# Minibinder design review: DNA starvation/stationary phase protection protein

The target is the DNA starvation/stationary phase protection protein from Pseudomonadota.

Target sequence: MSKKLVVEALKSVLADSYALYIKTQNYHWNVEGPSFNSLHLLFETQYTDLATAIDTVAELIRGLGEKAPGTFDAYNKLTTIKKGDENTPANKMVKELTEDQEKIIKTLQKALTAAQKAGDEVVAGFMIERQTAHRKAAWMLKSSI

Starting binder sequence: GLTAKEALEEFADQFAEKYNAELGEKILKMFEKVEDYDLDELLTLLYAALMQIDDEDEVDYFLDLMEEFLEKWEERRRR

Backbone model:
């Protein structure tokens, strides 16, 4: 019973993680300006970390006995992350990504609470690991403004 | 404790009052036809409502209602 709630929570984490991955990679390709080199590398570091995390979240869903959502439509319906615009100025790209890191931290908090109520310490532990990663990512982005 | 119906109605009514009346009503309508809908679709809708809540104490409260609904629903569906 609680297992189904943990799966729903993980689906939301997966969707936000994938949406943020795509948006960060979009901005990695399209950022311009005097901070290009540093932002290009920072964005690459961040979406690369997300790619590994995405696989782990999907496999946690599979380990709980459910199919992991794997389509653009599924992610778009579930995500709280607003899509990026490749024409966005660099300073606004950084502000948007900072806010998105803070949004996924909230998504992760809900998933952590659901996992704790279910007694699923494996999922709870990974949600905490992701919160740590996203707090650092938010700080790195905020410091680049 | 609450029956499955009572837990779901409490979720929907409290959520409608505080956050989104249209979504609260949709939850109730989907529950009326749960025999025609997958339980998983209802859970997805309930969790989507939860995603609109910023207050951690409120999230905890609504998660408790979701857990009680599922527990009582499973008890009822067993014979």
């Amino acid at each position: 019973m609680s297992k189904k709630l943990v799966v729903e929570a993980l689906k939301s984490v997966l969707a936000d993680s994938y949406a943020l991955y795509i948006k960060t990679q979009n901005y990695h390709w399209n950022v311009e300006g005097p901070s290009f080199n540093s932002l290009h590398l920072l964005f690459e570091t961040q979406y690369t970390d997300l790619a590994t995390a995405i696989d782990t979240v999907a496999e946690l869903i599979r380990g709980l006995g459910e199919k992991a959502p794997g389509t653009f439509d599924a992610y778009n319906k579930l995500t709280t992350i607003k899509k990026g615009d490749e024409n966005t100025p660099a300073n606004k790209m950084v502000k948007e990504l900072t806010e998105d890191q803070e949004k996924i931290i909230k998504t992760l908090q809900k998933a952590l609470t659901a996992a704790q109520k279910a007694g699923d310490e494996v999922v709870a532990g990974f949600m905490i690991e992701r919160q740590t990663a996203h707090r650092k990512a938010a700080w790195m982005l905020k410091s680049s403004i | 404790g609450l029956t499955a119906k009572e837990a779901l109605e409490e979720f929907a009514d409290q959520f409608a009052e505080k956050y989104n009346a249209e979504l609260g009503e949709k939850i109730l309508k989907m529950f009326e036809k749960v025999e025609d809908y997958d339980l998983d679709e209802l859970l997805t809708l309930l969790y989507a409502a939860l995603m609109q809540i910023d207050d951690e104490d409120e999230v905890d409260y609504f998660l408790d209602l979701m857990e009680e609904f599922l527990e009582k629903w499973e008890e009822r569906r067993r014979r």

All structures and binding outcomes here are computational predictions, and none has been measured.

## Design 1: M51W + V59Y + L70M

In the starting binder, the initial working design, Met51 rests against target Ser12, Thr107 and Lys110, Val59 against Lys110, and Leu70 against Met1 and Leu5. With these replacements applied, predicted binding is greatly reduced. No reliable pose emerges. The aromatic rings may crowd the surface around target Lys110, but no replacement can be singled out.

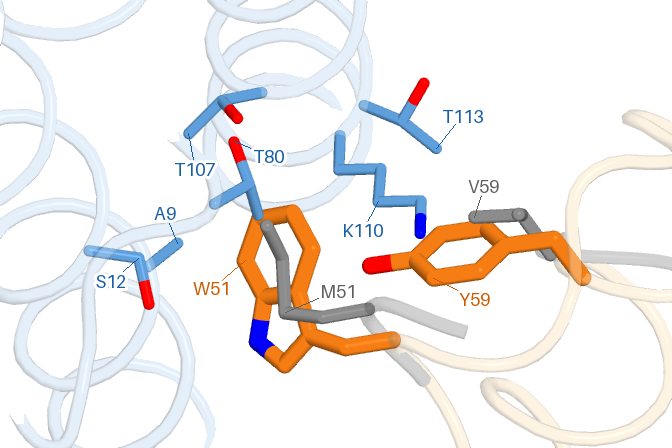
M51W and V59Y near target Ser12, Thr107 and Lys110, with old side chains gray, new ones orange and target residues blue. These views use one predicted model apiece and draw its polar contacts as dashes; only those that persist from model to model count as bonds in the text.

## Design 2: L63A + E67R + E71I

Binder Leu63 covers target Thr113, Ala114 and Lys117, Glu67 meets Leu5 and Lys117, and Glu71 grazes Met1. The short version: much worse binding is expected. The binder cannot be placed confidently. Alanine may leave a hydrophobic gap, and arginine may repel target Lys117.

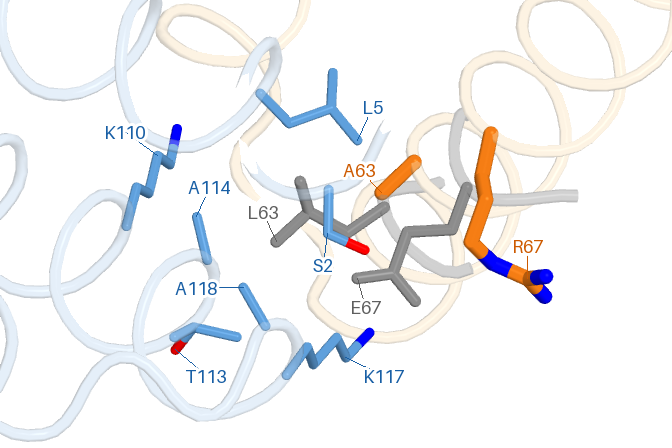
L63A and E67R with target Leu5, Thr113, Ala114 and Lys117.

## Design 3: E56A + L63W + E67N

Binder Glu56 brushes target Gln109, while Leu63 and Glu67 share target Lys117. Calculations indicate that this combination strongly disfavors complex formation. Ala56 has no lasting contact, Trp63 trades target Thr113 for Leu5, and Asn67 hydrogen-bonds to target Ser2. Tryptophan may fit the leucine site poorly, though its effect is not isolated.

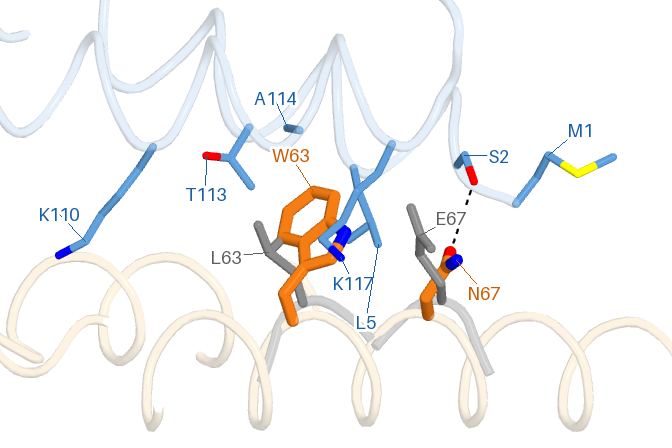
L63W and E67N with target Ser2, Leu5, Ala114 and Lys117.

## Design 4: D64L

Binder Asp64 forms a salt bridge with target Lys117. With D64L in place, the target is predicted to be engaged less well than by the working design. Leucine hardly reaches the lysine, and binder Asp60 loses its own bridge to it, suggesting that the two carboxylates hold this positive side chain together.

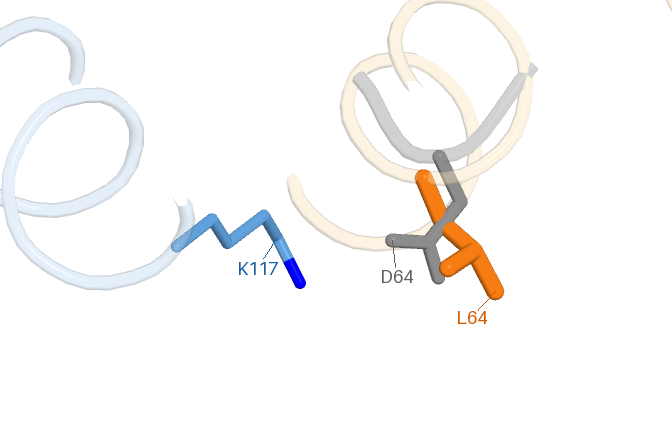
D64L beside target Lys117.

## Design 5: L50Q

Binder Leu50 only grazes target Lys110. In the modelled complex, L50Q is a strongly affinity-reducing change. Gln50 makes a backbone hydrogen bond with that lysine, while binder Leu70 loses target Leu5. A polar side chain here may disturb how the binder's helices sit.

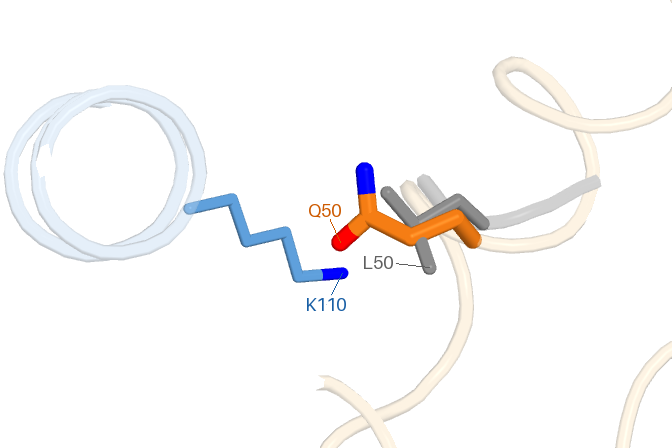
L50Q beside target Lys110.

## Design 6: L63D + E71W

Binder Leu63 lies on target Thr113, Ala114 and Lys117, and Glu71 skims Met1. With both replacements applied, computed binding falls sharply. No dependable pose results. Burying a charge at the leucine site is a plausible cost, although Trp71 may contribute.

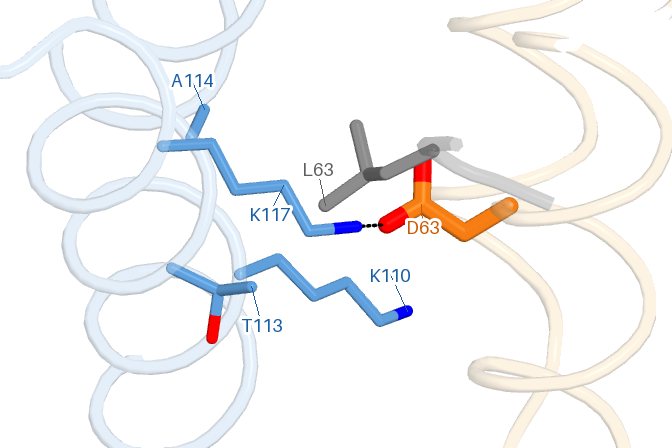
L63D with target Thr113, Ala114 and Lys117.

## Design 7: L50V

Binder Leu50, in marginal contact with target Lys110, becomes valine. In short, better binding is predicted, and this becomes the working design. Valine's contact is equally faint. Binder Leu43 gains target Glu8, while Met51 and Leu70 stop packing against target Lys110 and Leu5, respectively. These contacts do not explain the gain, but a smaller, still nonpolar residue may let the helices settle better.

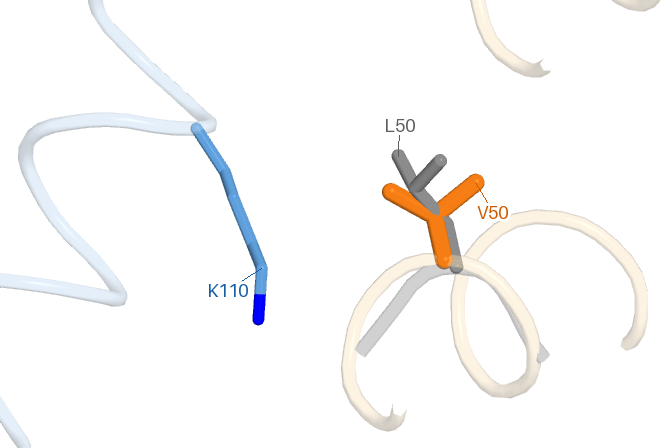
L50V beside target Lys110.

## Design 8: T44A

Binder Thr44 hydrogen-bonds to target Glu8. Calculations indicate that T44A is roughly neutral toward complex formation, and it is not kept. Ala44 only brushes Glu8, and binder Leu43 no longer packs there, so the hydrogen bond appears dispensable.

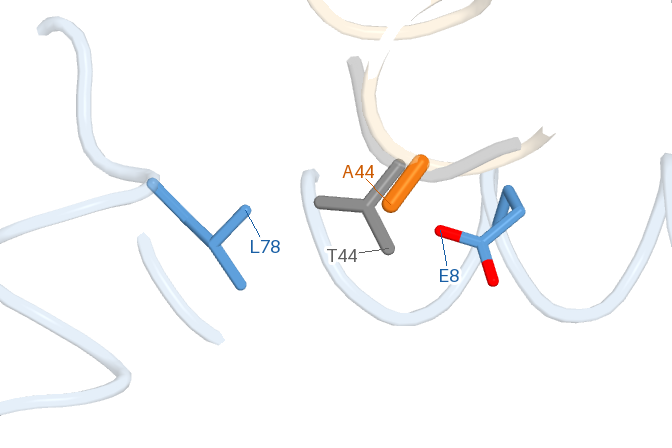
T44A with target Glu8 and Leu78.

## Design 9: Y47H + M66F + E67L

Binder Tyr47 spans target Leu5, Glu8, Ala9 and Ser12, Met66 touches Leu5, and Glu67 now hydrogen-bonds to Ser2. With these replacements in place, modelled engagement is worse than for the working design. His47 hydrogen-bonds to target Ser12 and the Glu8 backbone but leaves Leu5, which Phe66 and Leu67 both touch. The new polar bonds may not repay the loss of tyrosine's broad ring, though the three effects cannot be separated.

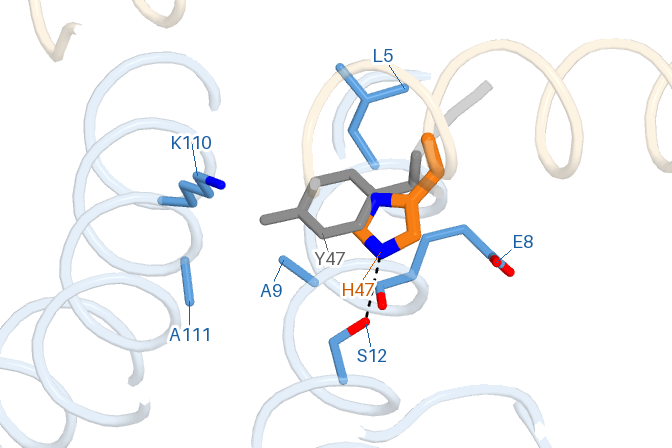
Y47H with target Leu5, Glu8, Ala9 and Ser12.

## Design 10: L23Y + L43A

Binder Leu23 has no consistent target contact, while Leu43 leans on target Lys4 and Glu8. The pair is predicted to enhance affinity and joins L50V in the working design. Tyr23 stays off the interface, Ala43 keeps both contacts, and binder Glu67 and Leu70 regain target Leu5. Alanine may allow a closer approach, or Tyr23 may act through the fold.

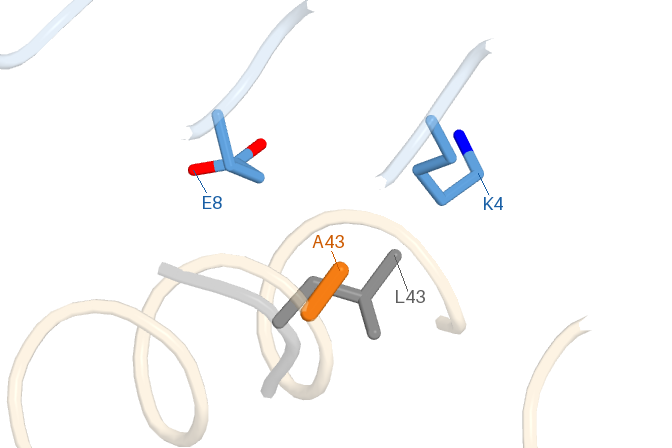
L43A with target Lys4 and Glu8.

## Design 11: Y47H + L70F

Binder Tyr47 covers target Leu5, Glu8 and Ala9, and Leu70 meets Ser2, Lys4 and Leu5. With this pair applied, binding is expected to be much weaker. His47 again bonds to target Ser12 and the Glu8 backbone, and Phe70 shifts to target Met1. Both positions, along with binder Glu67, lose target Leu5, and uncovering that hydrophobic side chain is a likely cost.

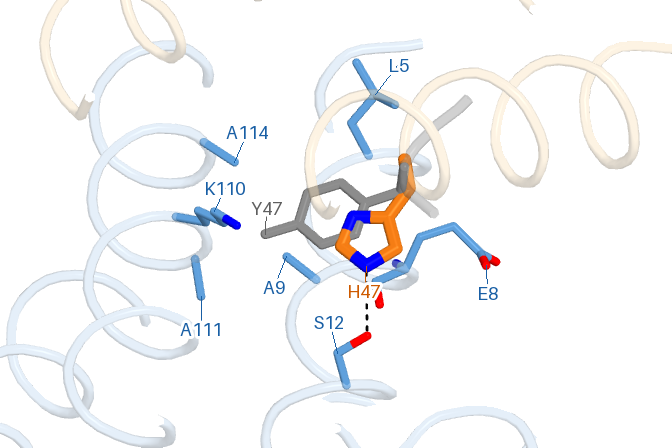
Y47H among target Leu5, Glu8, Ala9 and Ser12.

## Design 12: T3S + M66V + E67W

Binder Thr3 lies in a loop off the interface, while Met66 and Glu67 touch target Leu5. The short version: predicted binding improves, and all three replacements enter the working design. Ser3 remains uninvolved, Val66 keeps Leu5, and Trp67 spreads across target Met1, Ser2, Leu5 and Ala118. Binder Glu71 and Glu74 gain hydrogen bonds to target Ser2. Together, the replacements may seat the target's N-terminal end better.

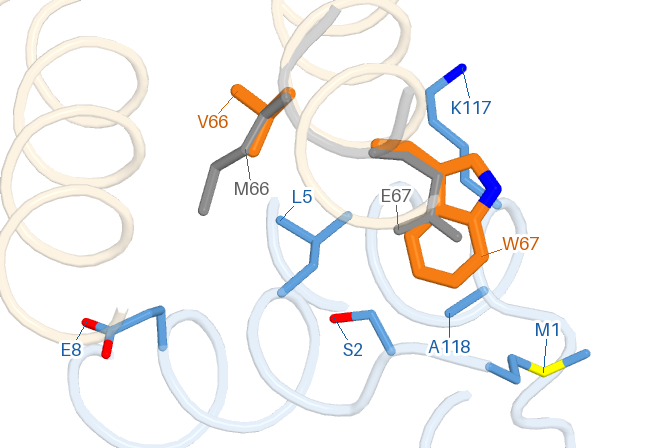
M66V and E67W with target Met1, Ser2, Leu5 and Ala118.

## Design 13: Y61N + W67D + W73F

Binder Trp67 covers the target's N-terminal end and Ala118, whereas Tyr61 and Trp73 make no lasting contact. Calculations indicate little effect on complex formation, and the working design stands. Asp67 hydrogen-bonds to target Ser2, including its backbone, while Asn61 and Phe73 stay clear. Polar bonding may substitute for the ring's packing, so tryptophan seems not to be essential.

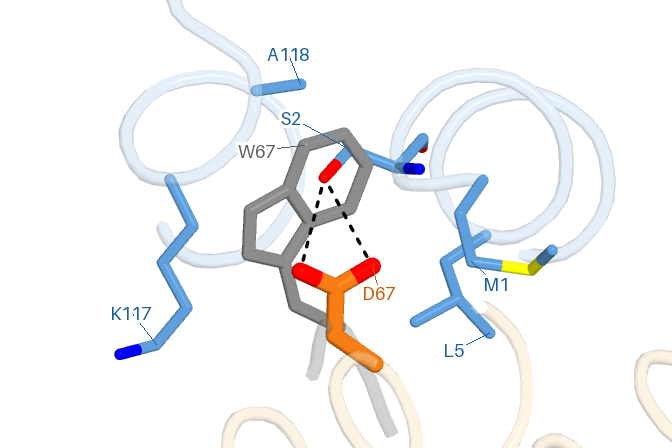
W67D with target Met1, Ser2 and Leu5.

## Design 14: Y47M + D60S

Binder Tyr47 rests on target Leu5, Glu8 and Ala9, and Asp60 holds target Lys117 through a salt bridge and a backbone hydrogen bond. With both replaced, predicted engagement is far poorer than for the working design. Met47 keeps the same neighbors, but Ser60 scarcely reaches Lys117, and binder Asp40 loses its bridge to target Lys4. Lost charge pairing and the missing ring could both matter.

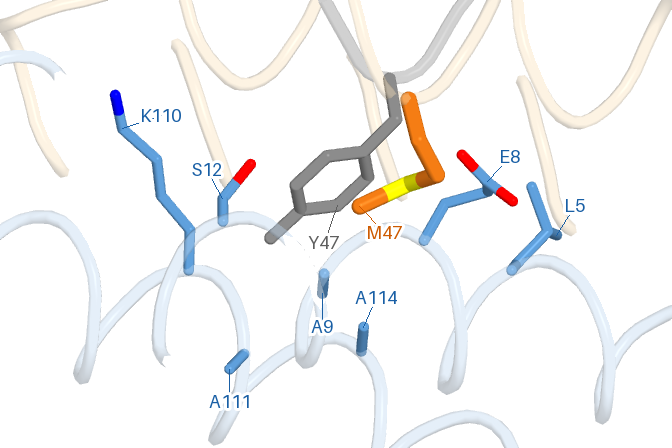
Y47M with target Leu5, Glu8 and Ala9.

## Design 15: Y47M + D60S + R76Q

The same Tyr47 and Asp60 replacements come with one at binder Arg76, which has no stable target contact. In the modelled complex, this variant greatly reduces affinity. Gln76 also lacks a partner, and the same two salt bridges disappear, so the cause is probably shared.

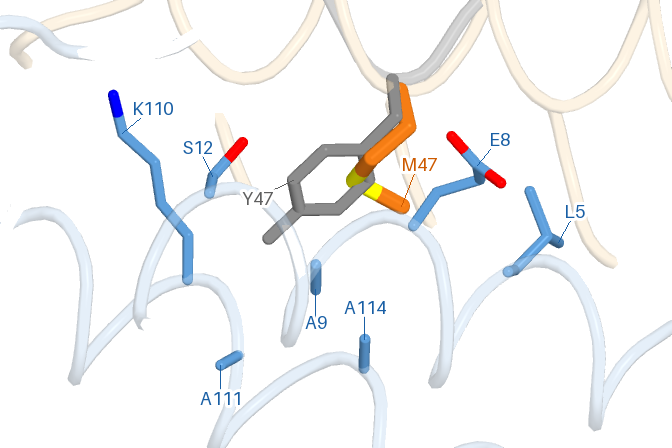
Y47M among target Leu5, Glu8, Ala9 and Ser12.

## Design 16: A43Q + M51L

Binder Ala43 now only skims target Lys4 and Glu8, while Met51 lies against target Ser12 and Thr107 and makes a backbone hydrogen bond with Lys110. With this pair applied, computed binding drops steeply. Gln43 reaches target Ser2 and Lys4, Leu51 loses Thr107, and binder Asp40 loses its bridge to Lys4. Glutamine's bulk or leucine's shorter reach could be responsible.

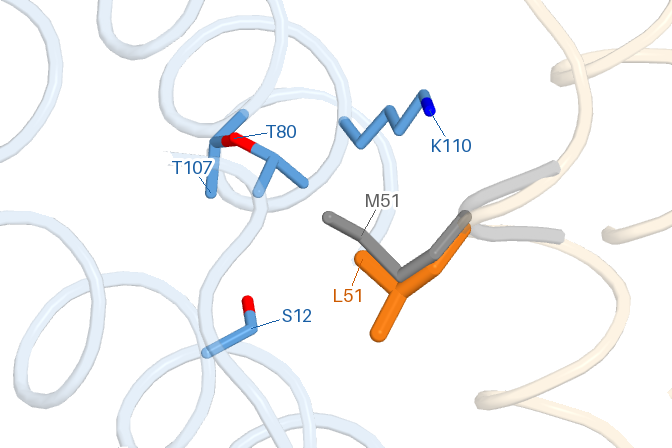
M51L with target Ser12, Thr107 and Lys110.

## Design 17: T44A + Y47M

Binder Thr44 hydrogen-bonds to target Glu8, and Tyr47 covers Leu5, Glu8 and Ala9. In brief, far worse binding is predicted. Ala44 rests against Glu8 and Met47 keeps tyrosine's partners, but binder Met51 slips off target Thr107. Because T44A alone is about neutral in an earlier background, losing tyrosine is the likelier cause.

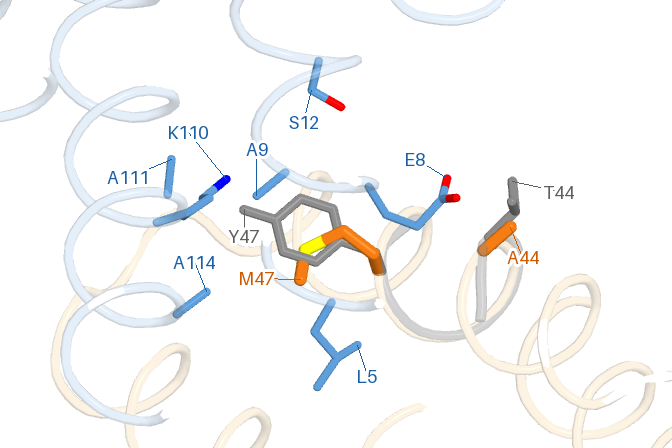
T44A and Y47M with target Leu5, Glu8 and Ala9.

## What the target wants from a binder

The best overall is design 12, carrying T3S + L23Y + L43A + L50V + M66V + E67W. It is predicted to bind far better than the starting binder, with a confidently modelled interface.

Final sequence: GLSAKEALEEFADQFAEKYNAEYGEKILKMFEKVEDYDLDELATLLYAAVMQIDDEDEVDYFLDLVWEFLEKWEERRRR

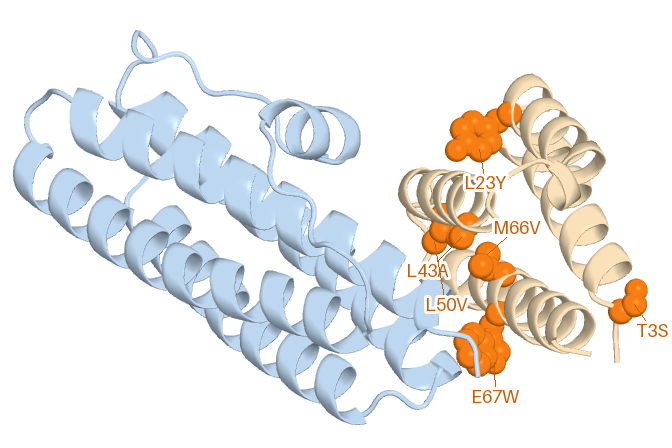
The final complex, with the target pale blue, the binder pale orange and side chains that differ from the start as orange spheres.

The predictions favor a largely hydrophobic center on the binder's third and fourth helices. Binder Tyr47, Val66, Trp67 and Leu70 surround target Leu5, Met51 reaches target Ser12 and Thr107, and Leu63 covers target Thr113 and Ala114. Acidic residues flank this center, with binder Asp40 pairing with target Lys4, and Asp60 and Asp64 with target Lys117. Backbone hydrogen bonds from binder positions 50, 51 and 53 hold target Lys110.

They also favor compact, nonpolar valine at binder position 50 and, less certainly, alanine at 43. Position 44 tolerates alanine, and 67 appears to accept either a broad ring or a hydrogen-bond partner for target Ser2.

The clearest things to avoid are glutamine at 50 and a hydrophobic replacement for Asp64. The predictions also disfavor replacing Tyr47, Met51, Asp60, Leu63 or Leu70, although that evidence comes only from combined replacements.